# Fitting a minibinder around W51 of a Knr4/Smi1-like protein

W51 was the most distinctive residue of the site, a loop tryptophan that offered its broad ring to the binder's β-sheet. The target was a Knr4/Smi1-like domain-containing protein from Bacillus, and the binder was a 66-residue miniprotein. Nothing here was measured; every structure and outcome is a prediction.

Target sequence: MTEEEFRAAEKSLRASFPKAYKRLLHKKNPAEIGEWIFFPIREQGRLQKTWDDVIRQNSVCREESMPDDMIVIADNGTGDKLCLKKADGVMEETVYLWDHETAGVELYAAAIGELIENEKE

Starting binder: NSKEEIYLAKAQPLFKRTTGSTSKLTLLNMEEDERRNVIPLKVEDANGERWVAIFAKYGKTVIEPL

Predicted structure:
């Protein structure tokens, strides 16, 4: 993906992603960590693989019970979501789990780097 | 294929509710995503515009421009 495509997602979501997220999606778009499938950054030349992008997932597809400061970044086919918390135009490094049954949010990993290490086993 | 016909028939009223249009949709492609438990149904309207109806087991079922 181009820098412009990545920045278009940040502009639409009104927040910058953590560096670890950017590195992850630059390696593979869409990215996967264990059973988590990250929504892609939309690439106009690769819509067949990137049409279900992070902007779509945070707008028309967004769950009504999702807290307003959470940016959804991945799902795993169970209805549960991974999220980053947005504060003052910045998405924080902490990865949260949104539980689709309770609409509760809980700490899942301190950062994407920790999530990567936990799934290497 | 009756599964494709079933989902196309479901997409038609969803399209009308979402866009207000009664344009007849034709199927372009349907590929189940078993890992995400979604069925994206790619369709074309009478004006040649392309849409995706996303049938999700967990979450909202929506239709929007492709």
């Amino acid at each position: 993906m181009t820098e412009e495509e990545f920045r278009a997602a940040e502009k639409s979501l009104r927040a910058s992603f953590p560096k670890a997220y950017k590195r992850l999606l630059h390696k593979k778009n869409p990215a996967e960590i264990g059973e988590w499938i990250f929504f892609p950054i939309r690439e106009q030349g690769r819509l067949q693989k990137t049409w279900d992008d992070v902007i779509r997932q945070n707008s028309v597809c967004r769950e009504e019970s999702m807290p307003d400061d959470m940016i959804v970044i991945a799902d795993n086919g169970t209805g549960d979501k991974l999220c980053l918390k947005k504060a003052d135009g910045v998405m924080e490094e902490t990865v949260y789990l949104w539980d689709h049954e309770t609409a509760g949010v809980e700490l899942y990993a301190a950062a994407i780097g920790e999530l990567i290490e936990n799934e290497k086993e | 294929n009756s599964k494709e016909e079933i989902y196309l028939a479901k997409a038609q009223p969803l399209f009308k509710r979402t866009t207000g249009s009664t344009s007849k949709l034709t199927l372009l492609n349907m590929e189940e995503d078993e890992r995400r438990n979604v069925i994206p149904l790619k369709v074309e309207d009478a004006n040649g515009e392309r849409w995706v109806a996303i049938f999700a087991k967990y979450g909202k079922t929506v239709i929007e421009p492709l």

Initially, binder P40, V52, I54 and L66 gathered around target W51. Binder R35 paired with target E32, while R36 lay against target I37 and F39 and formed salt bridges with D52 and D75. Binder N37 and Y58 met the target's G77–G79 loop, and K60, V62 and E64 ran along its R56–R62 stretch.

Each candidate was compared with the reference, the best design up to that point. Substitutions always name binder residues.

## N1→G

N1→G was predicted to be strongly deleterious. Binder N1 had no stable contact with the target, yet the candidate could not be placed reliably. The contacts do not explain this.

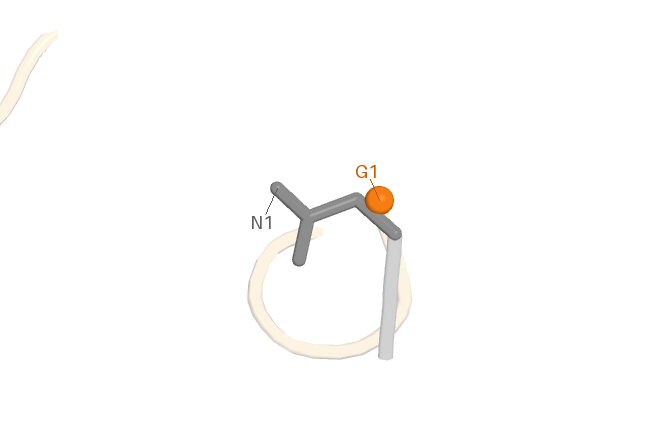
N1→G overlaid on the reference pose, with the old side chain gray and the new orange; target residues, blue elsewhere, are too distant to appear. In every panel, a dashed line is a polar contact in that particular model; only those that persist from model to model count as bonds in the text.

## R36→S + N37→Y + I54→M + Y58→T

This combination came out far behind in the prediction. No dependable binding mode remained. It removed the arginine bridging target D52 and D75 and altered both residues facing target G77, though no single substitution can be blamed.

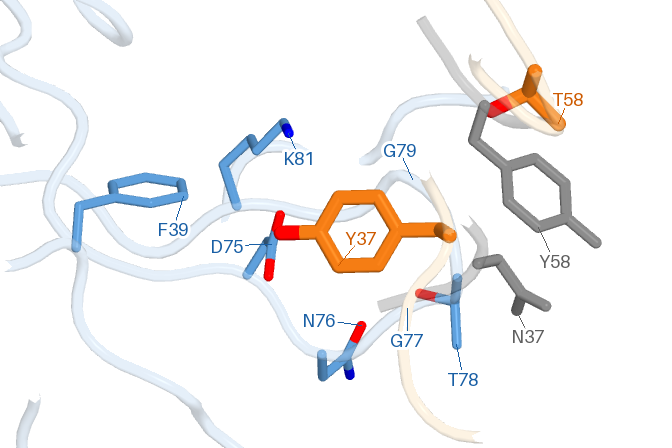
N37→Y and Y58→T overlaid on the reference pose, near target F39, D75 and N76–G79.

## K42→F

With K42→F, predicted binding was much stronger, and the candidate became the reference. The lysine, on the binder's second strand, had only grazed target W51, whereas phenylalanine packed against it. An aromatic ring probably covered the indole better than a flexible, charged chain, outweighing the lost packing between binder E64 and target R56.

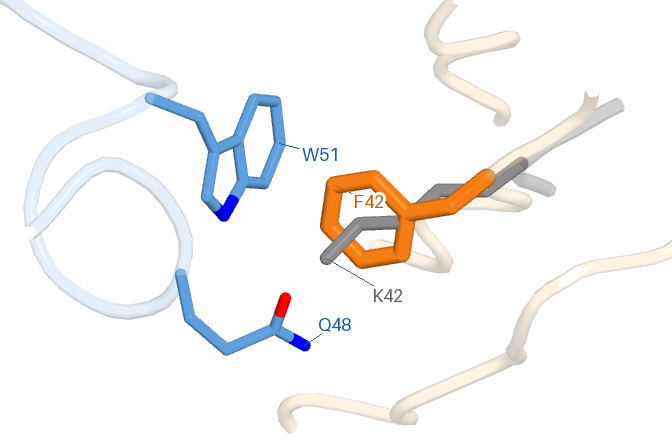
K42→F beside target Q48 and W51.

## L66→I

The L66→I candidate was predicted to bind much more weakly. The terminal leucine's backbone had hydrogen-bonded to target R42; isoleucine lost that bond and merely brushed target L47. Binder E64 also left target V60. Branching closer to the backbone may have shifted the terminus.

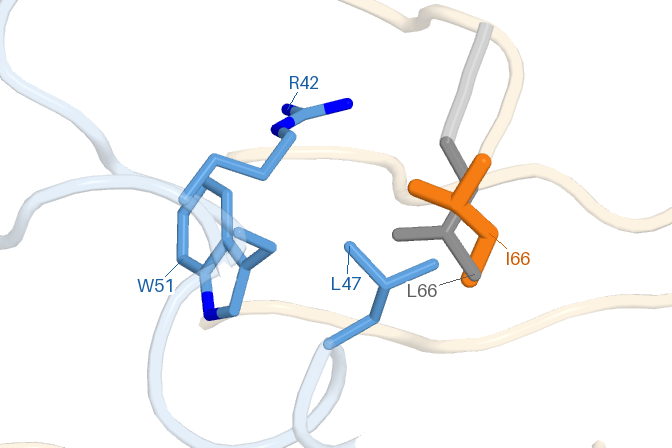
L66→I with target R42, L47 and W51.

## K60→G

K60→G came out behind in the prediction. The binder loop lost its hydrogen bond to the backbone of target R62, and the following segment lost packing on target V60 and its bond to R42. New contacts with target Q48 and K49 did not compensate. Glycine may have loosened this edge of the interface.

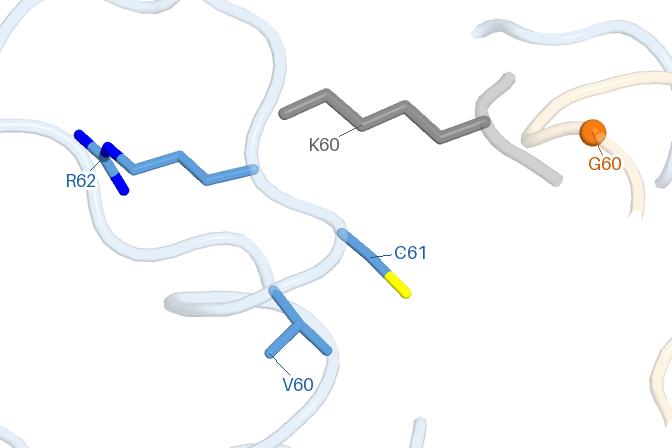
K60→G near target V60, C61 and R62.

## E31→T

Predicted binding was far weaker with E31→T. The loop glutamate had hydrogen-bonded to target Q48, while threonine made no lasting contact, presumably because it was too short to reach.

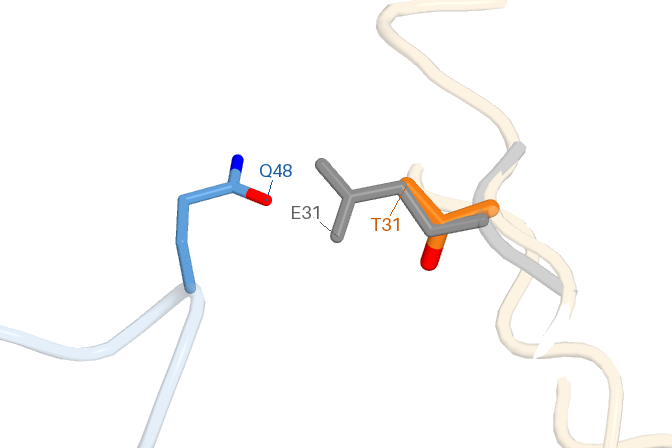
E31→T opposite target Q48.

## V52→F

V52→F was predicted to be markedly deleterious. On the third strand, phenylalanine kept valine's contact with target W51 and also reached R56, as did binder I54 and E64. However, binder L66 lost its backbone bond to target R42. The larger ring may have displaced the terminus, so extra contacts need not mean a better fit.

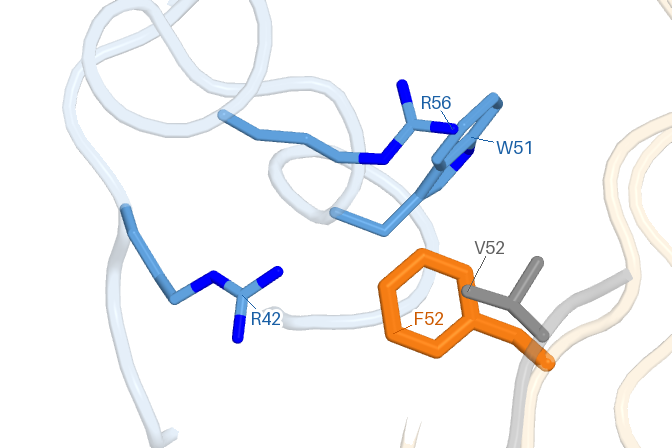
V52→F among target R42, W51 and R56.

## N29→I + P40→V + I54→K + K60→R

Together these substitutions fell far behind in the prediction. Binder K54 still packed against target W51 and paired with D52, but it sat near the positive target R56, and binder R36 lost its own bridge to D52. Binder R60 also lacked lysine's bond to target R62, while positions 29 and 40 kept similar contacts. Competition between charges was a plausible cause, although it was not isolated.

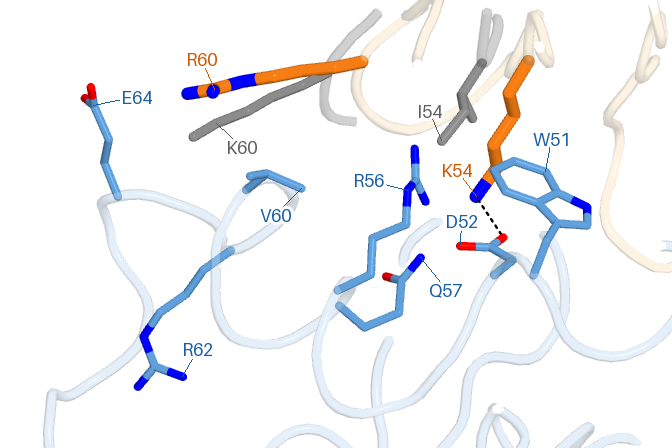
I54→K and K60→R with target W51, D52, R56, V60 and R62.

## R35→H + R36→P + Y58→Q + L66→F

Much weaker binding was predicted for this candidate. Its position on the target was uncertain, so new contacts could not be read. Both arginines serving target E32, D52 and D75 were gone, along with the tyrosine covering the G77 loop and the terminal leucine.

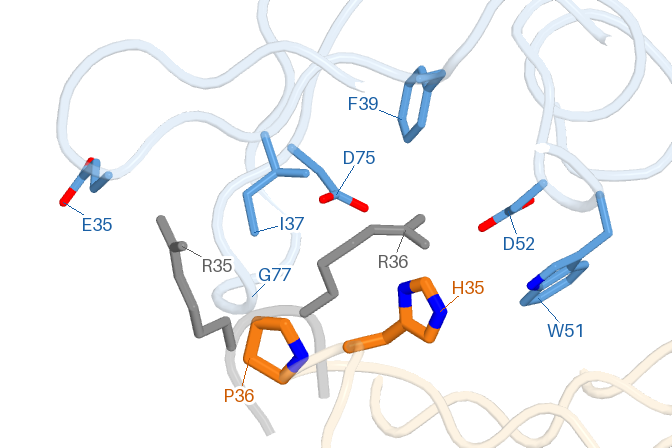
R36→P and R35→H overlaid on the reference pose, near target I37, F39, D52 and D75.

## I6→E + N29→D + T61→D + E64→S

This set was predicted to be beneficial and joined F42 in the new reference. Binder D29 hydrogen-bonded to target Q48, which asparagine had scarcely reached. Binder S64 replaced the salt bridge to target R56 with a hydrogen bond and stayed against V60. Positions 6 and 61 remained without stable contacts.

The sheet also resettled: binder V38 met target W51, F42 reached target Q48, and V52 moved from W51 to target R56, while binder K60 lost its bond to target R62. The gain cannot be assigned to any one substitution.

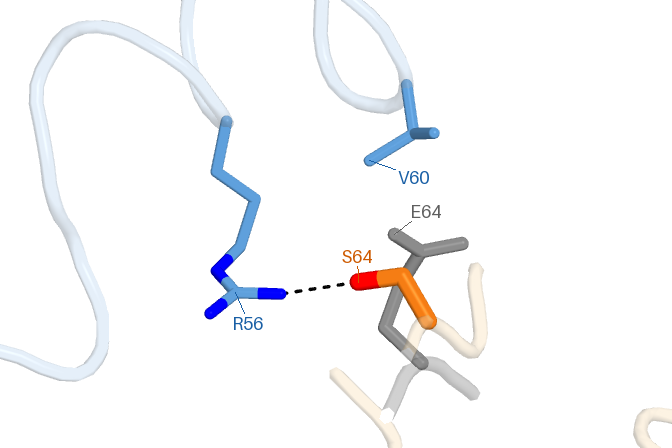
E64→S beside target R56 and V60.

## R50→P

R50→P was predicted to be neutral and was not kept. The arginine had only skimmed target L47, and proline made no persistent contact. Proline often disrupts strands, but this position apparently tolerated it.

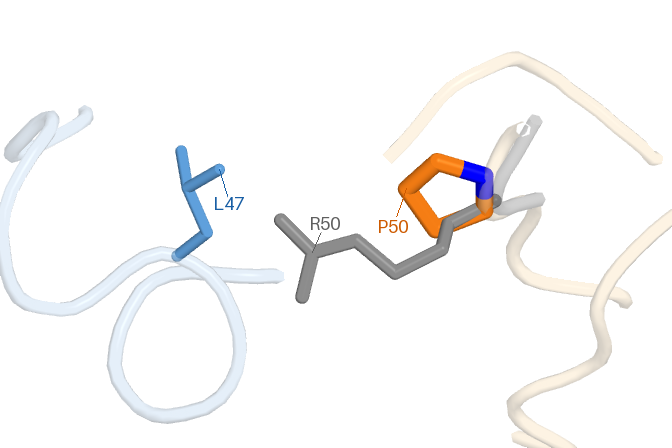
R50→P near target L47.

## R35→M + V52→L + I54→E + L66→R

The prediction put this candidate far behind. No reliable complex emerged. Binder I54 and L66 had both packed against target W51, so charges there probably spoiled its hydrophobic surroundings. Losing the salt bridge to target E32 or enlarging binder V52 may have contributed.

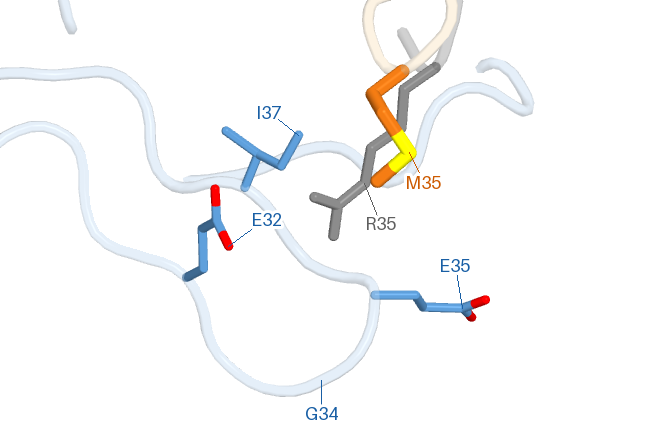
R35→M with target E32, G34, E35 and I37.

## R50→L

Predicted binding was essentially unchanged by R50→L, and the reference stood. Like proline, leucine gave up the glancing contact with target L47, suggesting that it mattered little.

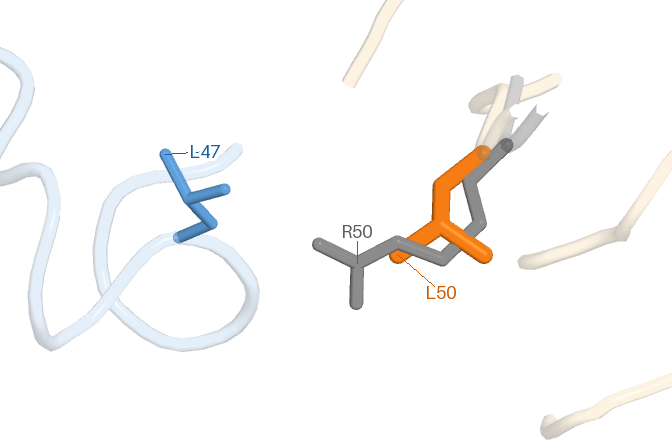
R50→L near target L47.

## D29→M + R35→W + V38→L + R50→L

This candidate was predicted to bind more weakly. Target Q48 lost its contacts with binder positions 29, 31 and 42, and binder L38 no longer packed against target W51. Binder W35 lay on target E32, E35 and I37 without arginine's polar bonds. Restored contacts from binder V52 to target W51 and from K60 to target R62 were insufficient. Since R50→L alone was neutral, the cost probably arose among the other substitutions.

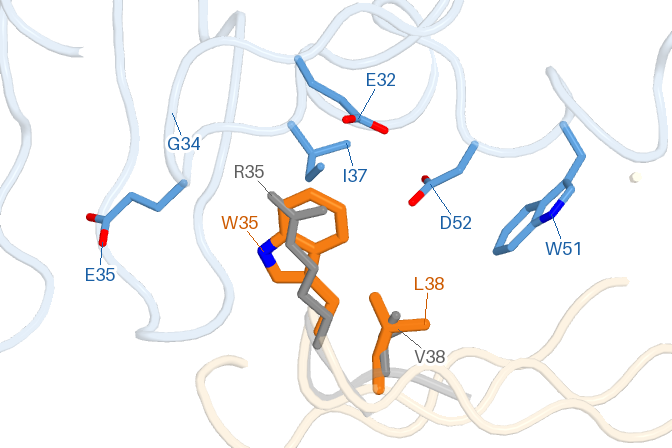
R35→W and V38→L with target E32, E35, I37, W51 and D52.

## R36→T + P40→A + Y58→F + L66→G

These changes were predicted to be severely deleterious. The binder found no convincing placement. Smaller side chains at binder positions 40 and 66 presumably uncovered target W51, while threonine could not replace the salt bridges to target D52 and D75. The effect of removing the tyrosine hydroxyl could not be separated.

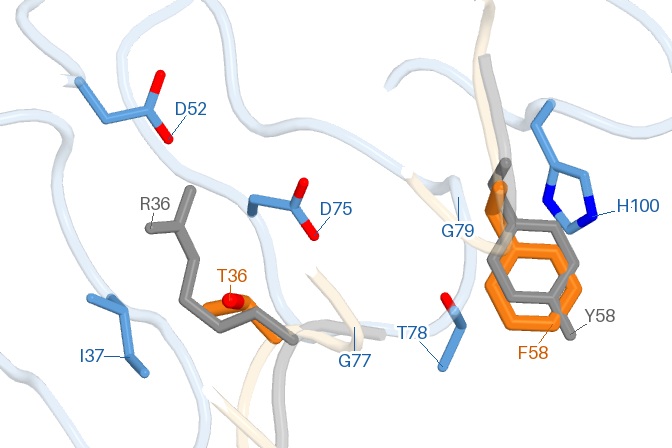
Y58→F and R36→T with target I37, D52, D75, G77–G79 and H100.

## K57→L

K57→L came out level in the prediction and was not carried forward. Neither side chain at this loop position engaged the target consistently.

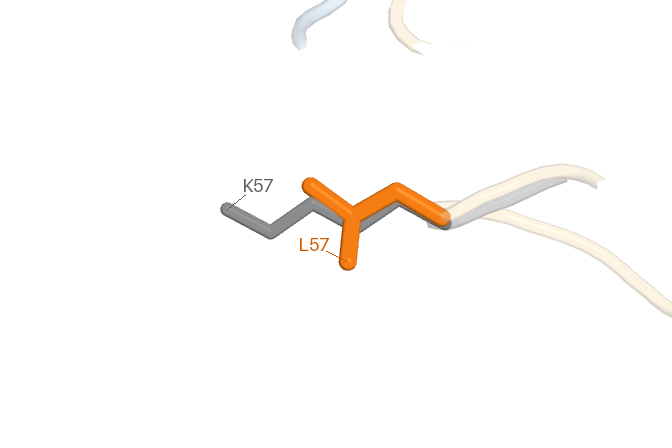
K57→L, with no target residue near enough to show.

## R36→M + F42→I + R50→Q + P65→I

Binding was predicted to be far weaker with this set. The complex could not be modelled with confidence. Methionine lacked the charge for target D52 and D75, and isoleucine at position 42 removed the ring against target W51. Binder P65, whose backbone had bonded to target R56, changed too, so the cause remained unresolved.

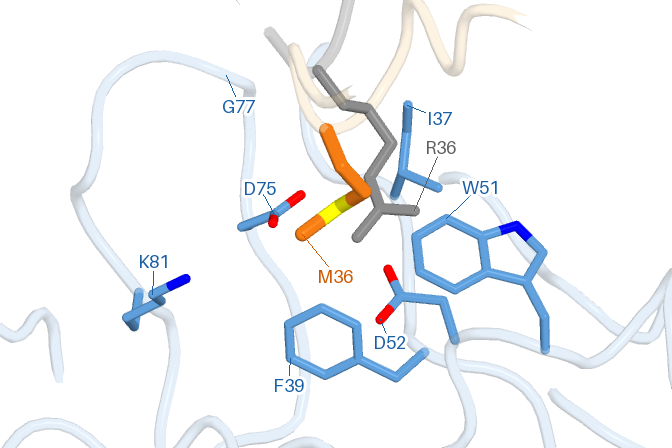
R36→M overlaid on the reference pose, near target I37, F39, W51, D52 and D75.

## R35→H

R35→H was predicted to be neutral, leaving the reference in place. Histidine gave up arginine's contacts with target E32, G34 and I37 and only brushed N76 and G77, while binder E31 gained packing on target Q48. The salt bridge to E32 was apparently dispensable.

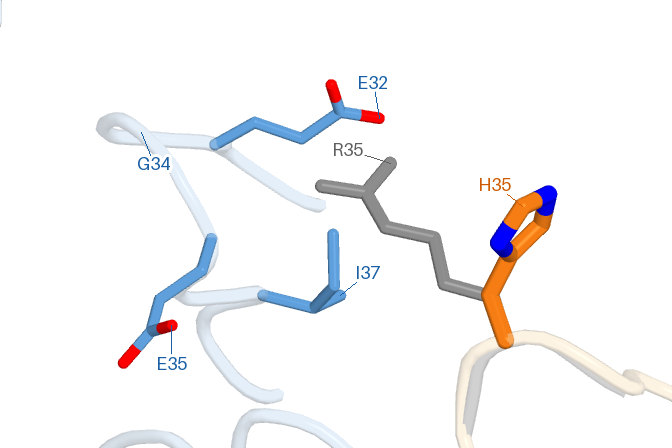
R35→H with target E32, G34, E35 and I37.

## K42→F + I6→E + N29→D + T61→D + E64→S

The best design overall carried these five substitutions. Its interface was modelled confidently, and it was predicted to bind much more tightly than the starting binder.

Final binder: NSKEEEYLAKAQPLFKRTTGSTSKLTLLDMEEDERRNVIPLFVEDANGERWVAIFAKYGKDVISPL

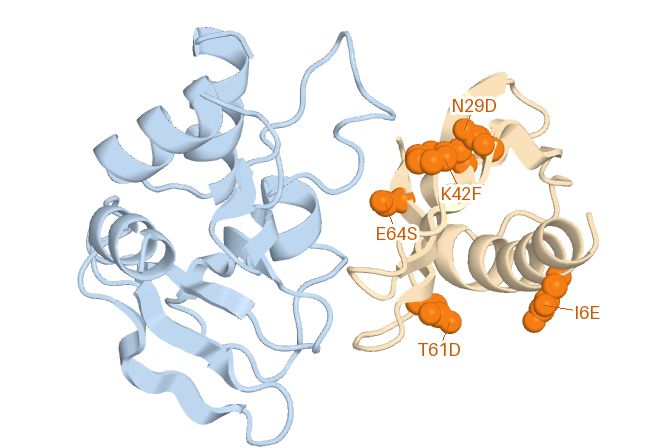
The final complex, with the target pale blue, the binder pale orange and side chains that differ from the start as orange spheres.

The predictions favored a hydrophobic cradle for target W51: an aromatic ring at binder position 42, supported by V38, P40, I54 and L66. Fit seemed to matter more than bulk, since valine was preferred to phenylalanine at 52, and leucine to isoleucine at 66, where the backbone bonded to target R42.

Around that core, they favored hydrogen-bonding side chains: binder E31 and D29 toward target Q48, S64 toward target R56, and K60 toward the backbone around target V60, although D29 and S64 were supported only as part of a group. Binder R36 appeared to suit target D52 and D75, and Y58 the G77 loop; every candidate replacing either fell far behind, but always with other substitutions present.

Binder positions 35, 50 and 57 tolerated the single changes tried. The predictions argued against threonine at 31, glycine at 60 or, for unexplained reasons, at 1, and, less certainly, charged side chains at 54 and 66 beside target W51.